How do you grip a protein surface made largely of methionine and leucine? Such side chains offer little to hydrogen bond with, so a binder must match their greasy shapes while finding partners among the few polar groups nearby. That is the problem at this mostly helical site on a Rap1a immunity protein domain-containing protein.

The target sequence is: MKVRYIVTIAVFCSASAASASMNAQLFYAKAVALEKKGMGAMLSKDLKPVMNEMKASGAAVKAENEAAKKLGSPLYCPPAKSGSMNSKQLLALFGAIPESRRKTINVQTAWKEILVKKFPC

The starting binder, a nanobody, is: QVQLVESGGGLVQPGGSLRLSCVDSRSNVNILYSNWYRQAPGKERELVAALSSDGSTLYADSVKGRFTISRDNAKNTVYLQMRDLKPEDTAVYYCNLAGSLLDVNAPWGQGTQVTVSS

Every structure and outcome here comes from computation, with no affinity measured. Residues are numbered sequentially along each chain, without an antibody numbering scheme.

At the start, the binder's Tyr33 in the CDR1 loop and Ser52 and Leu58 in CDR2 gather around target Met39. CDR3 lies against target Leu34, Met51, Met54 and Ser87, while framework Glu44 forms a salt bridge with target Lys48. Each variant is made from, and compared with, the best design so far, which we call the reference.

## Positions 56, 100 and 102

Are S56G in CDR2 and S100D and L102F in CDR3 enhancing, neutral or detrimental for affinity? Enhancing, by prediction, and this variant becomes the reference.

Leu102 touched target Met51 and Ser87. The larger phenylalanine also reaches Ala31, Leu34, Leu47, Met54 and Leu91, suggesting that it fills a hydrophobic pocket between helices. Asp100 keeps serine's hydrogen bond to the backbone of target Ser87 and adds one to its side chain. Position 56 still only grazes target Met39. We cannot divide the credit among the mutations.

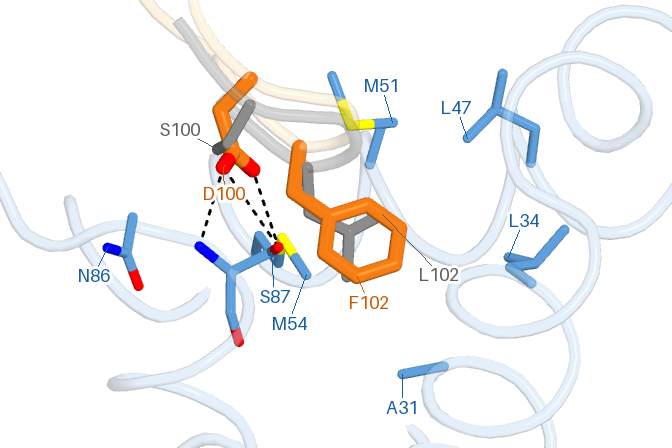
L102F and S100D near target Leu34, Met51, Met54 and Ser87, with old side chains gray, new ones orange and target residues blue. These views use one predicted model apiece and draw its polar contacts as dashes; some don't hold up in repeat predictions, and the text doesn't count them.

## Positions 50, 51 and 102

Would A50R and L51F in CDR2, with F102V, hurt how this binder sticks? Yes, they are predicted to hurt badly.

No reliable binding arrangement emerges, so we reason from the old contacts. Valine is probably too short to replace the ring, and Arg50 puts a bulky charge where alanine skimmed target Met39 and Met42.

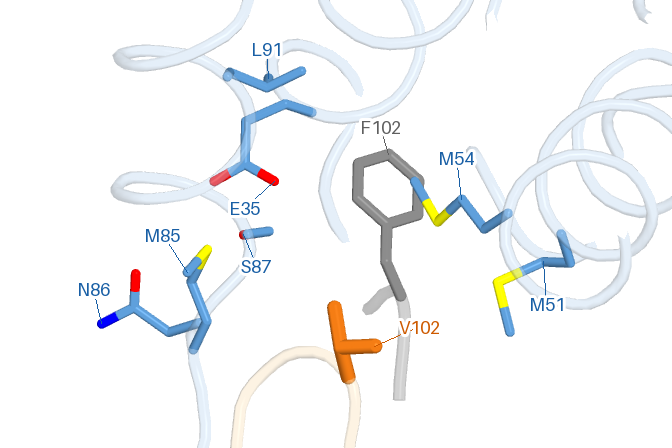
F102V, overlaid on the reference pose, near target Met51, Met54, Ser87 and Leu91.

## Positions 51, 56 and 58

Do L51Y, G56A and L58F, all in CDR2, reduce binding? Yes, predicted binding falls sharply.

Leu58 rested against target Met39, Met42 and Leu43, while the other two positions hardly met Met39. Every replacement is larger, so crowding is plausible, but the complex is too uncertain to show it.

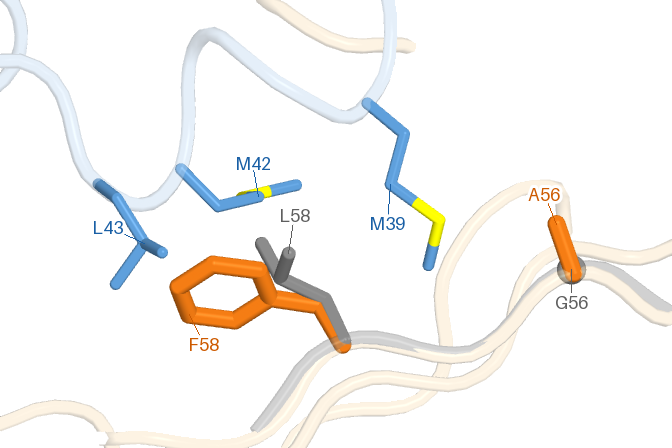
L58F and G56A, overlaid on the reference pose, beside target Met39, Met42 and Leu43.

## Positions 56, 58 and 100

Are G56S, L58A and D100S bad news for binding? Yes, modelled binding suffers greatly.

Ala58 keeps target Leu43 but loses Met39 and Met42, and Ser100 gives up the hydrogen bonds to target Ser87. Ser56 stays peripheral. Elsewhere, binder Tyr33 loses its backbone partner at target Met39 and Phe102 leaves target Met54, though binder Ala50 gains target Met42. Both parts of the grip appear to loosen.

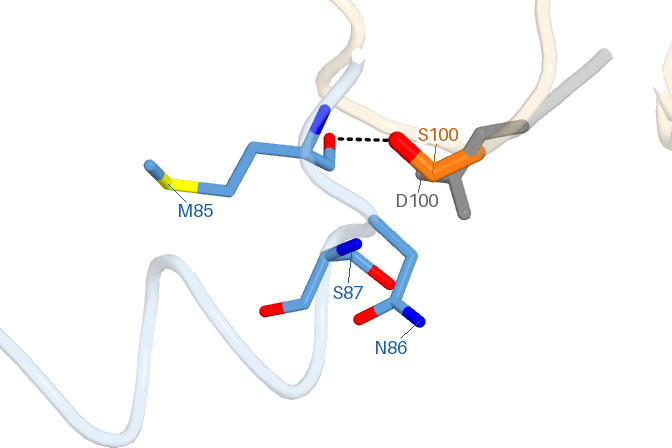
D100S beside target Met85, Asn86 and Ser87.

## Positions 56, 101 and 102

Do G56S, L101G and F102L compromise binding relative to the reference? Yes, severely, the prediction says.

The binder can no longer be placed with confidence. Two mutations merely restore starting residues, so suspicion falls on Gly101, which removes the side chain that lay against target Leu34 and Ala41 and may make CDR3 floppier.

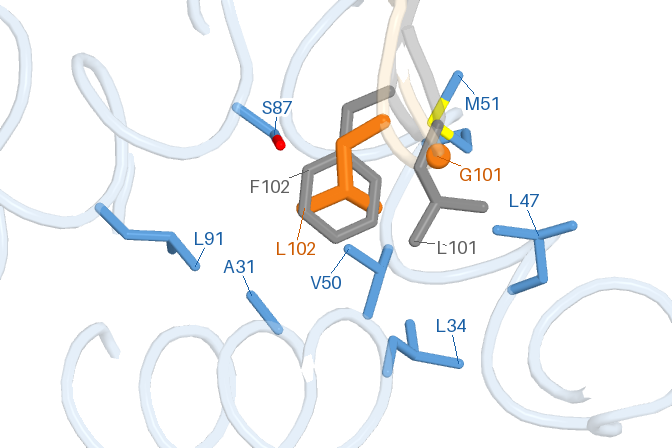
F102L and L101G near target Ala31, Leu34, Leu47 and Met51.

## Positions 52, 57 and 100

How would you classify S52Y and T57K in CDR2, together with D100E? As strongly detrimental to predicted affinity.

Ser52 sat against target Met39, with Thr57 at the fringe, and tyrosine may not fit there. Glutamate keeps the charge of Asp100 but may overshoot target Ser87. Without a dependable structure, both ideas remain guesses.

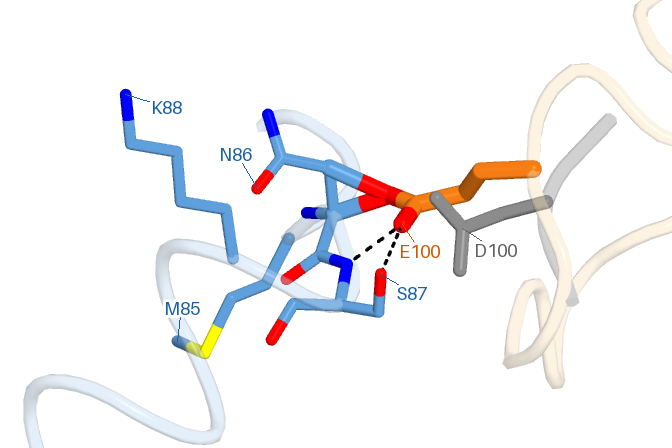
D100E beside target Asn86, Ser87 and Lys88.

## Positions 33, 51, 101 and 104

Would Y33M, L51E, L101I and V104W weaken the binder's hold? Yes, a far weaker hold is expected.

The variant finds no convincing placement. It removes the tyrosine bonded to target Met39's backbone, puts a charge near that methionine, and reshapes the CDR3 residues facing target Leu34, Ala41, Met51 and Met54. Any of these could be responsible.

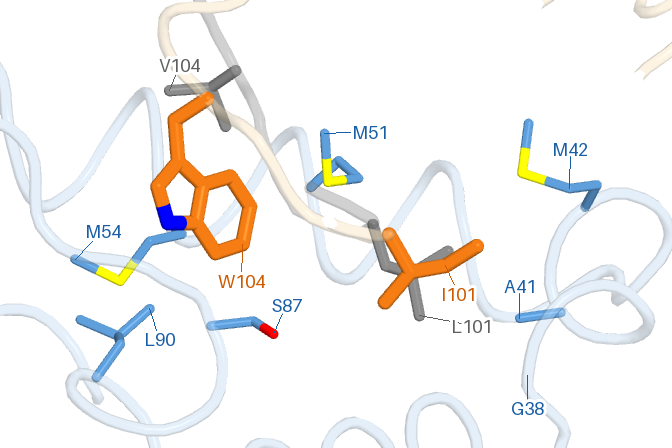
L101I and V104W near target Ala41, Met42, Met51 and Met54.

## Positions 33, 51 and 103

Does binding drop with Y33W, L51F and D103L? Yes, computed binding drops steeply.

Binder Leu51 and Asp103 scarcely touched the target, whereas Tyr33 lay against its Met39 and Met42. Tryptophan is bigger and lacks the hydroxyl, so it may fit poorly, but the binding geometry is unresolved and the other mutations could disturb their loops.

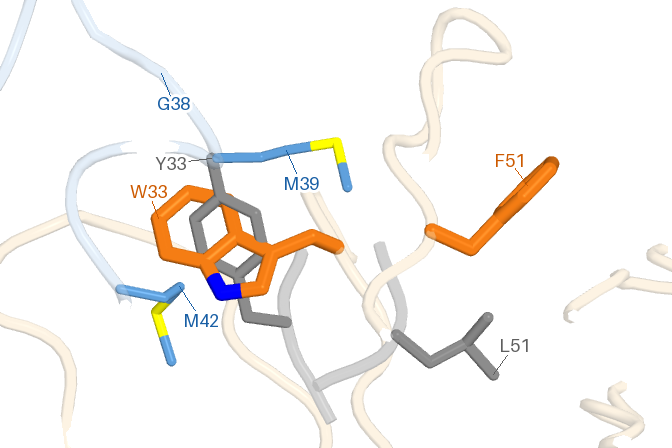
Y33W and L51F near target Gly38, Met39 and Met42.

## Positions 28, 30, 58 and 98

Are N28G and N30R in CDR1, L58V in CDR2 and A98K in CDR3 bad news? No, good news: predicted binding rises, and all four enter the reference.

Positions 28 and 30 make no lasting contact before or after, and Lys98 just begins to brush target Met42 and Met51. Val58 holds target Met39 and Leu43, leaving Met42 to binder Ala50. Binder Tyr33 loses its hydrogen bond, which therefore seems dispensable. These contacts do not readily explain the gain.

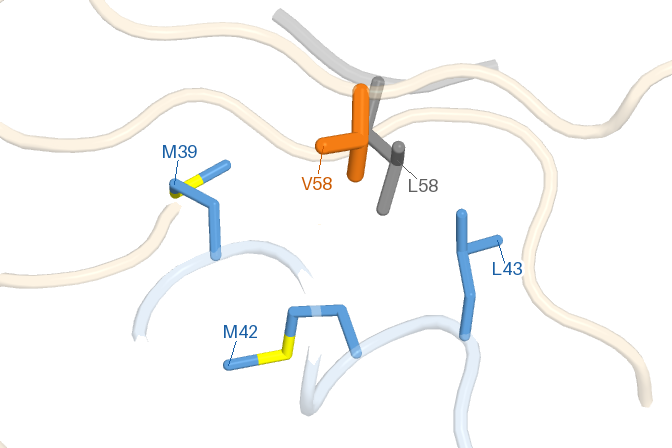
L58V beside target Met39, Met42 and Leu43.

## Positions 35, 59, 101 and 102

Do N35Y, Y59H, L101V and F102R compromise binding? Yes, the predicted loss is large, and no trustworthy complex forms.

Arginine brings a charge to the position facing the hydrophobic pocket, where burial should be costly, and valine shortens the neighboring leucine. Asn35 in CDR1 and Tyr59 in CDR2 had only glancing contact, with target Met42 and Leu43 respectively.

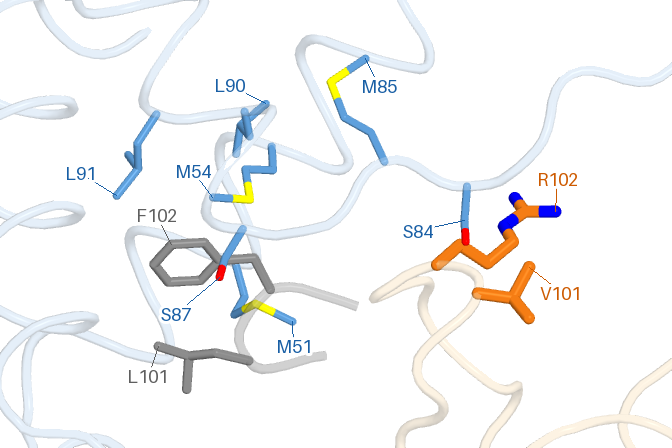
F102R and L101V, overlaid on the reference pose, near target Met51, Met54, Leu90 and Leu91.

## Positions 54, 59 and 99

Are D54S and Y59F in CDR2, with G99K in CDR3, enhancing, neutral or detrimental? They enhance predicted affinity, and all three are carried forward.

Gly99 had no stable partner, but the long lysine reaches target Ser84, in a loop, and hydrogen bonds to it. Binder position 54 stays out of contact, and 59 still grazes target Leu43. The new bond is a plausible cause, though it is not tested alone.

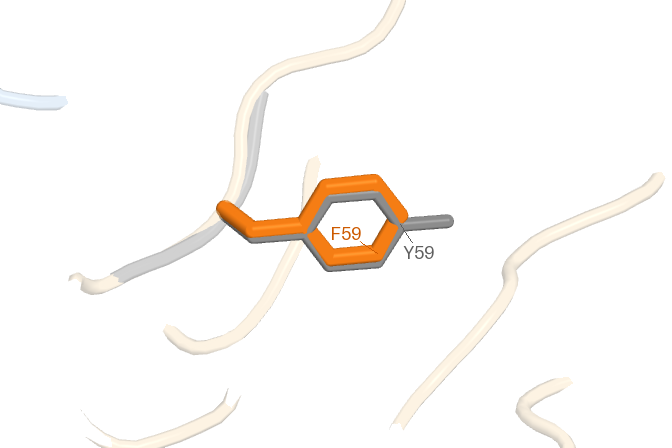
Y59F, with no target residue close enough to be drawn.

## Positions 52, 98, 99 and 100

Would S52T, K98M, K99G and D100S hurt how the binder sticks? Yes, they are predicted to hurt.

Thr52 keeps target Met39, and Met98 settles against target Met42 and Met51. However, the hydrogen bonds to target Ser84 and Ser87 vanish, and Phe102 trades target Met51 and Met54 for Leu90. The added greasy contact apparently cannot repay those losses.

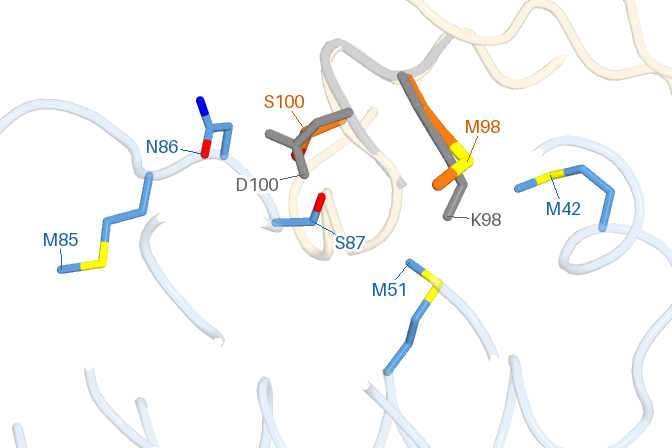
D100S and K98M near target Met42, Met51, Asn86 and Ser87.

## Positions 56, 103 and 104

Do G56L, D103N and V104I reduce binding? Yes, modelled binding is greatly reduced.

Leu56 now presses on target Met39, Ile104 adds target Lys55 to Met51 and Met54, and position 103 remains marginal. Yet Asp100 loses its bond to the backbone of target Ser87, and Leu101 picks up target Leu47. Perhaps CDR3 has shifted; extra contact need not mean a better fit.

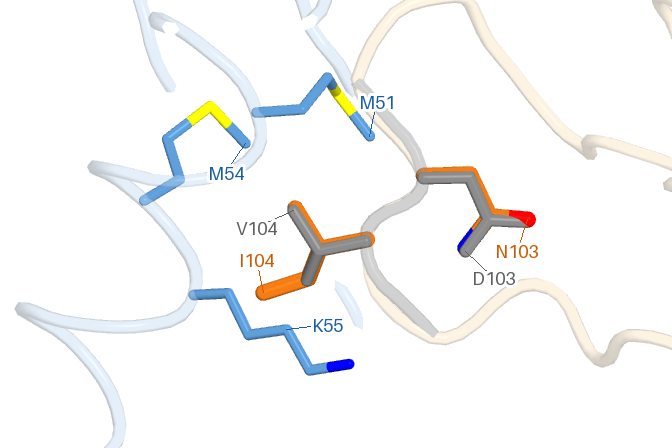
V104I and D103N beside target Met51, Met54 and Lys55.

## Positions 52, 100 and 102

Do S52L, D100E and F102Y spell trouble? Yes, predicted binding suffers heavily.

Tyr102 hydrogen bonds to the backbone of target Ala31 and gains Val50, but loses Met51 and Leu91, as though satisfying the hydroxyl displaces the ring. Glu100 all but lets go of target Asn86 and Ser87, while Leu52 stays on target Met39.

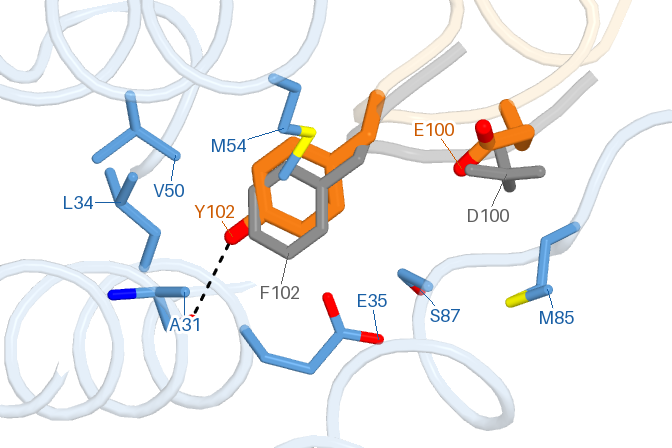
F102Y and D100E near target Ala31, Val50, Met54 and Ser87.

## Positions 52, 58 and 102

Do S52N, V58L and F102M compromise binding relative to the reference? Yes, computed binding is weaker.

Asn52 and Leu58 keep their predecessors' partners, though binder Ala50 loses target Met42. Met102 touches target Val50, Ser87 and Leu90 and bonds to Ser87 through its own backbone, but abandons the ring's other contacts. Being hydrophobic seems insufficient without the shape.

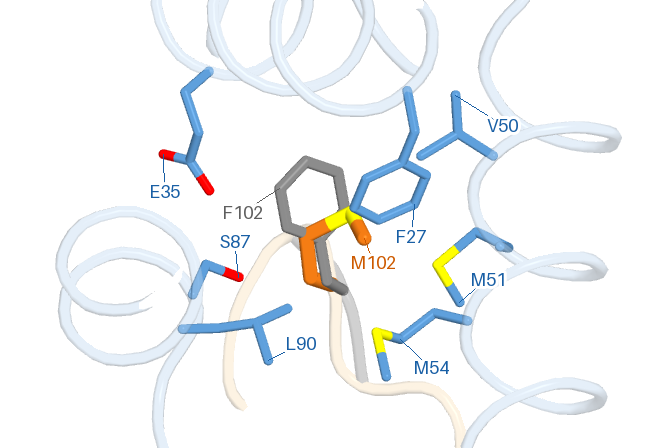
F102M near target Val50, Met51, Ser87 and Leu90.

## Positions 52, 59 and 102

Where do S52A, F59K and F102L belong: enhancing, neutral or detrimental? Detrimental, in the prediction.

Ala52 still meets target Met39, and Lys59 remains at the edge of target Leu43. Leu102 retains only target Ser87, adding a backbone hydrogen bond. Binder Lys98 and Leu101 pick up target Met51 and Leu47 respectively, but this apparently does not replace the ring.

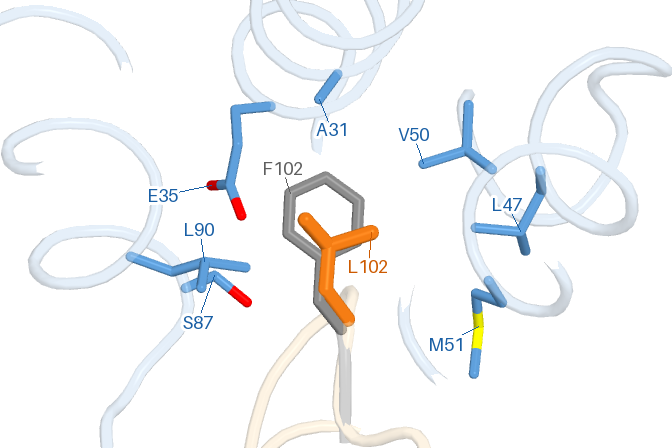
F102L near target Ala31, Leu47, Met51 and Ser87.

## Positions 33, 52 and 100

Would Y33Q, S52V and D100Y loosen the grip? Yes, they are expected to loosen it drastically, leaving no credible docked arrangement.

Glutamine removes the aromatic face lying on target Met39 and Met42, and valine adds a branch beside it. Tyr100 may also be too bulky for aspartate's place against target Asn86 and Ser87.

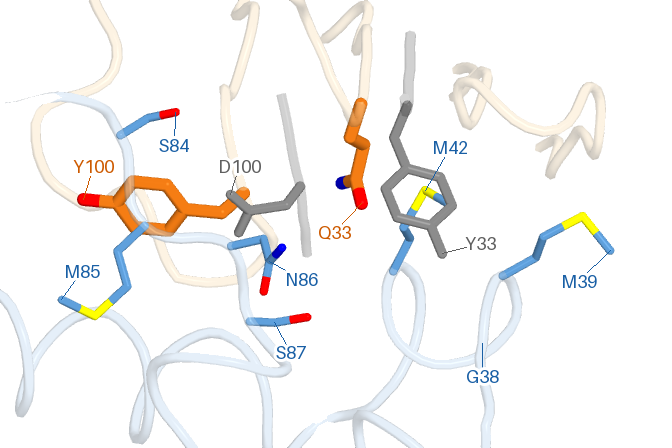
D100Y and Y33Q near target Met39, Met42, Asn86 and Ser87.

## Positions 33, 57, 99 and 101

Is binding reduced by Y33N, T57S, K99V and L101G? Yes, by a wide predicted margin.

Where this variant sits is uncertain. Val99 cannot form lysine's bond to target Ser84, Gly101 has no side chain for target Leu34, Glu35 and Ala41, and Asn33 probably covers the target methionines poorly. Thr57 had little contact to lose.

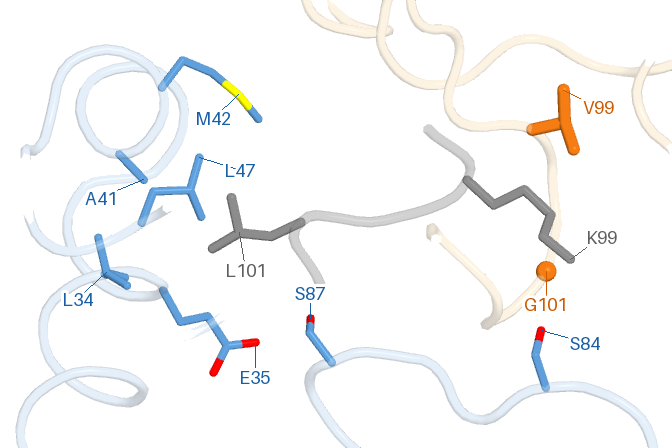
L101G and K99V, overlaid on the reference pose, near target Leu34, Ala41 and Ser84.

## Positions 33, 56, 100 and 101

Do Y33V, G56K, D100E and L101V compromise binding? Yes, the prediction falls far below the reference.

Val33 keeps target Met39 and Met42, and Lys56 stays peripheral. Glu100 bonds to target Ser87's side chain instead of its backbone, Val101 loses target Leu34, Glu35 and Ala41, and Phe102 slips off target Leu91. This suggests that CDR3 is sensitive to side chain length.

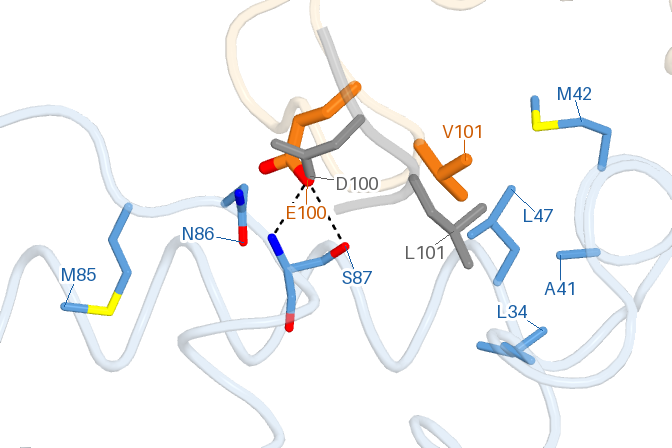
L101V and D100E near target Leu34, Ala41, Asn86 and Ser87.

## What the target asks of a binder

So which design comes out ahead? It is the reference established by D54S, Y59F and G99K, which also carries N28G, N30R, S56G, L58V, A98K, S100D and L102F. It is predicted to bind far better than the start, with a confidently modelled interface.

Its sequence is: QVQLVESGGGLVQPGGSLRLSCVDSRSGVRILYSNWYRQAPGKERELVAALSSSGGTVFADSVKGRFTISRDNAKNTVYLQMRDLKPEDTAVYYCNLKKDLFDVNAPWGQGTQVTVSS

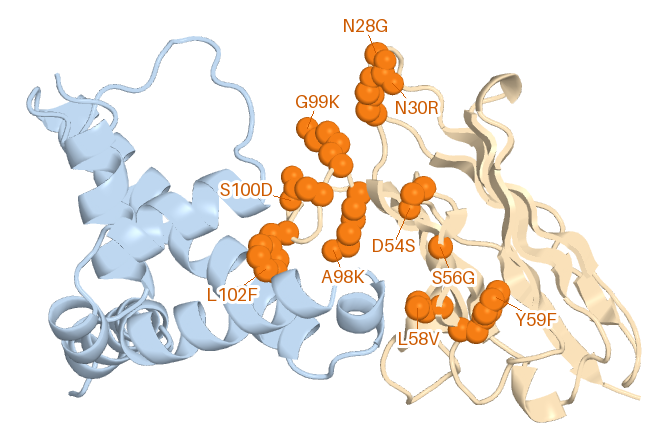
The whole final complex, with the target pale blue, the binder pale orange and side chains that differ from the start as orange spheres.

The predictions favor a hydrophobic CDR3 core: Phe102 in the pocket lined by target Ala31, Leu34, Leu47, Met51, Met54 and Leu91, with Leu101 and Val104 alongside. At the polar rim, they favor a long donor, Lys99, reaching target Ser84, and a short acidic residue, Asp100, bonded to target Ser87's backbone.

Over target Met39, Met42 and Leu43, the favored binder offers aromatic Tyr33, small Ala50 and Ser52, and aliphatic Val58 and framework Leu47. Its Glu44 keeps the salt bridge to target Lys48.

What should you avoid? The predictions go against variants that replace Phe102, even with tyrosine, shorten or reshape Leu101, exchange Asp100 or Tyr33, or add bulk at binder positions 52 and 56. Because mutations always come in groups here, each preference is an inference, but together they favor matching shape and preserving the rim's hydrogen bonds over simply adding hydrophobic surface.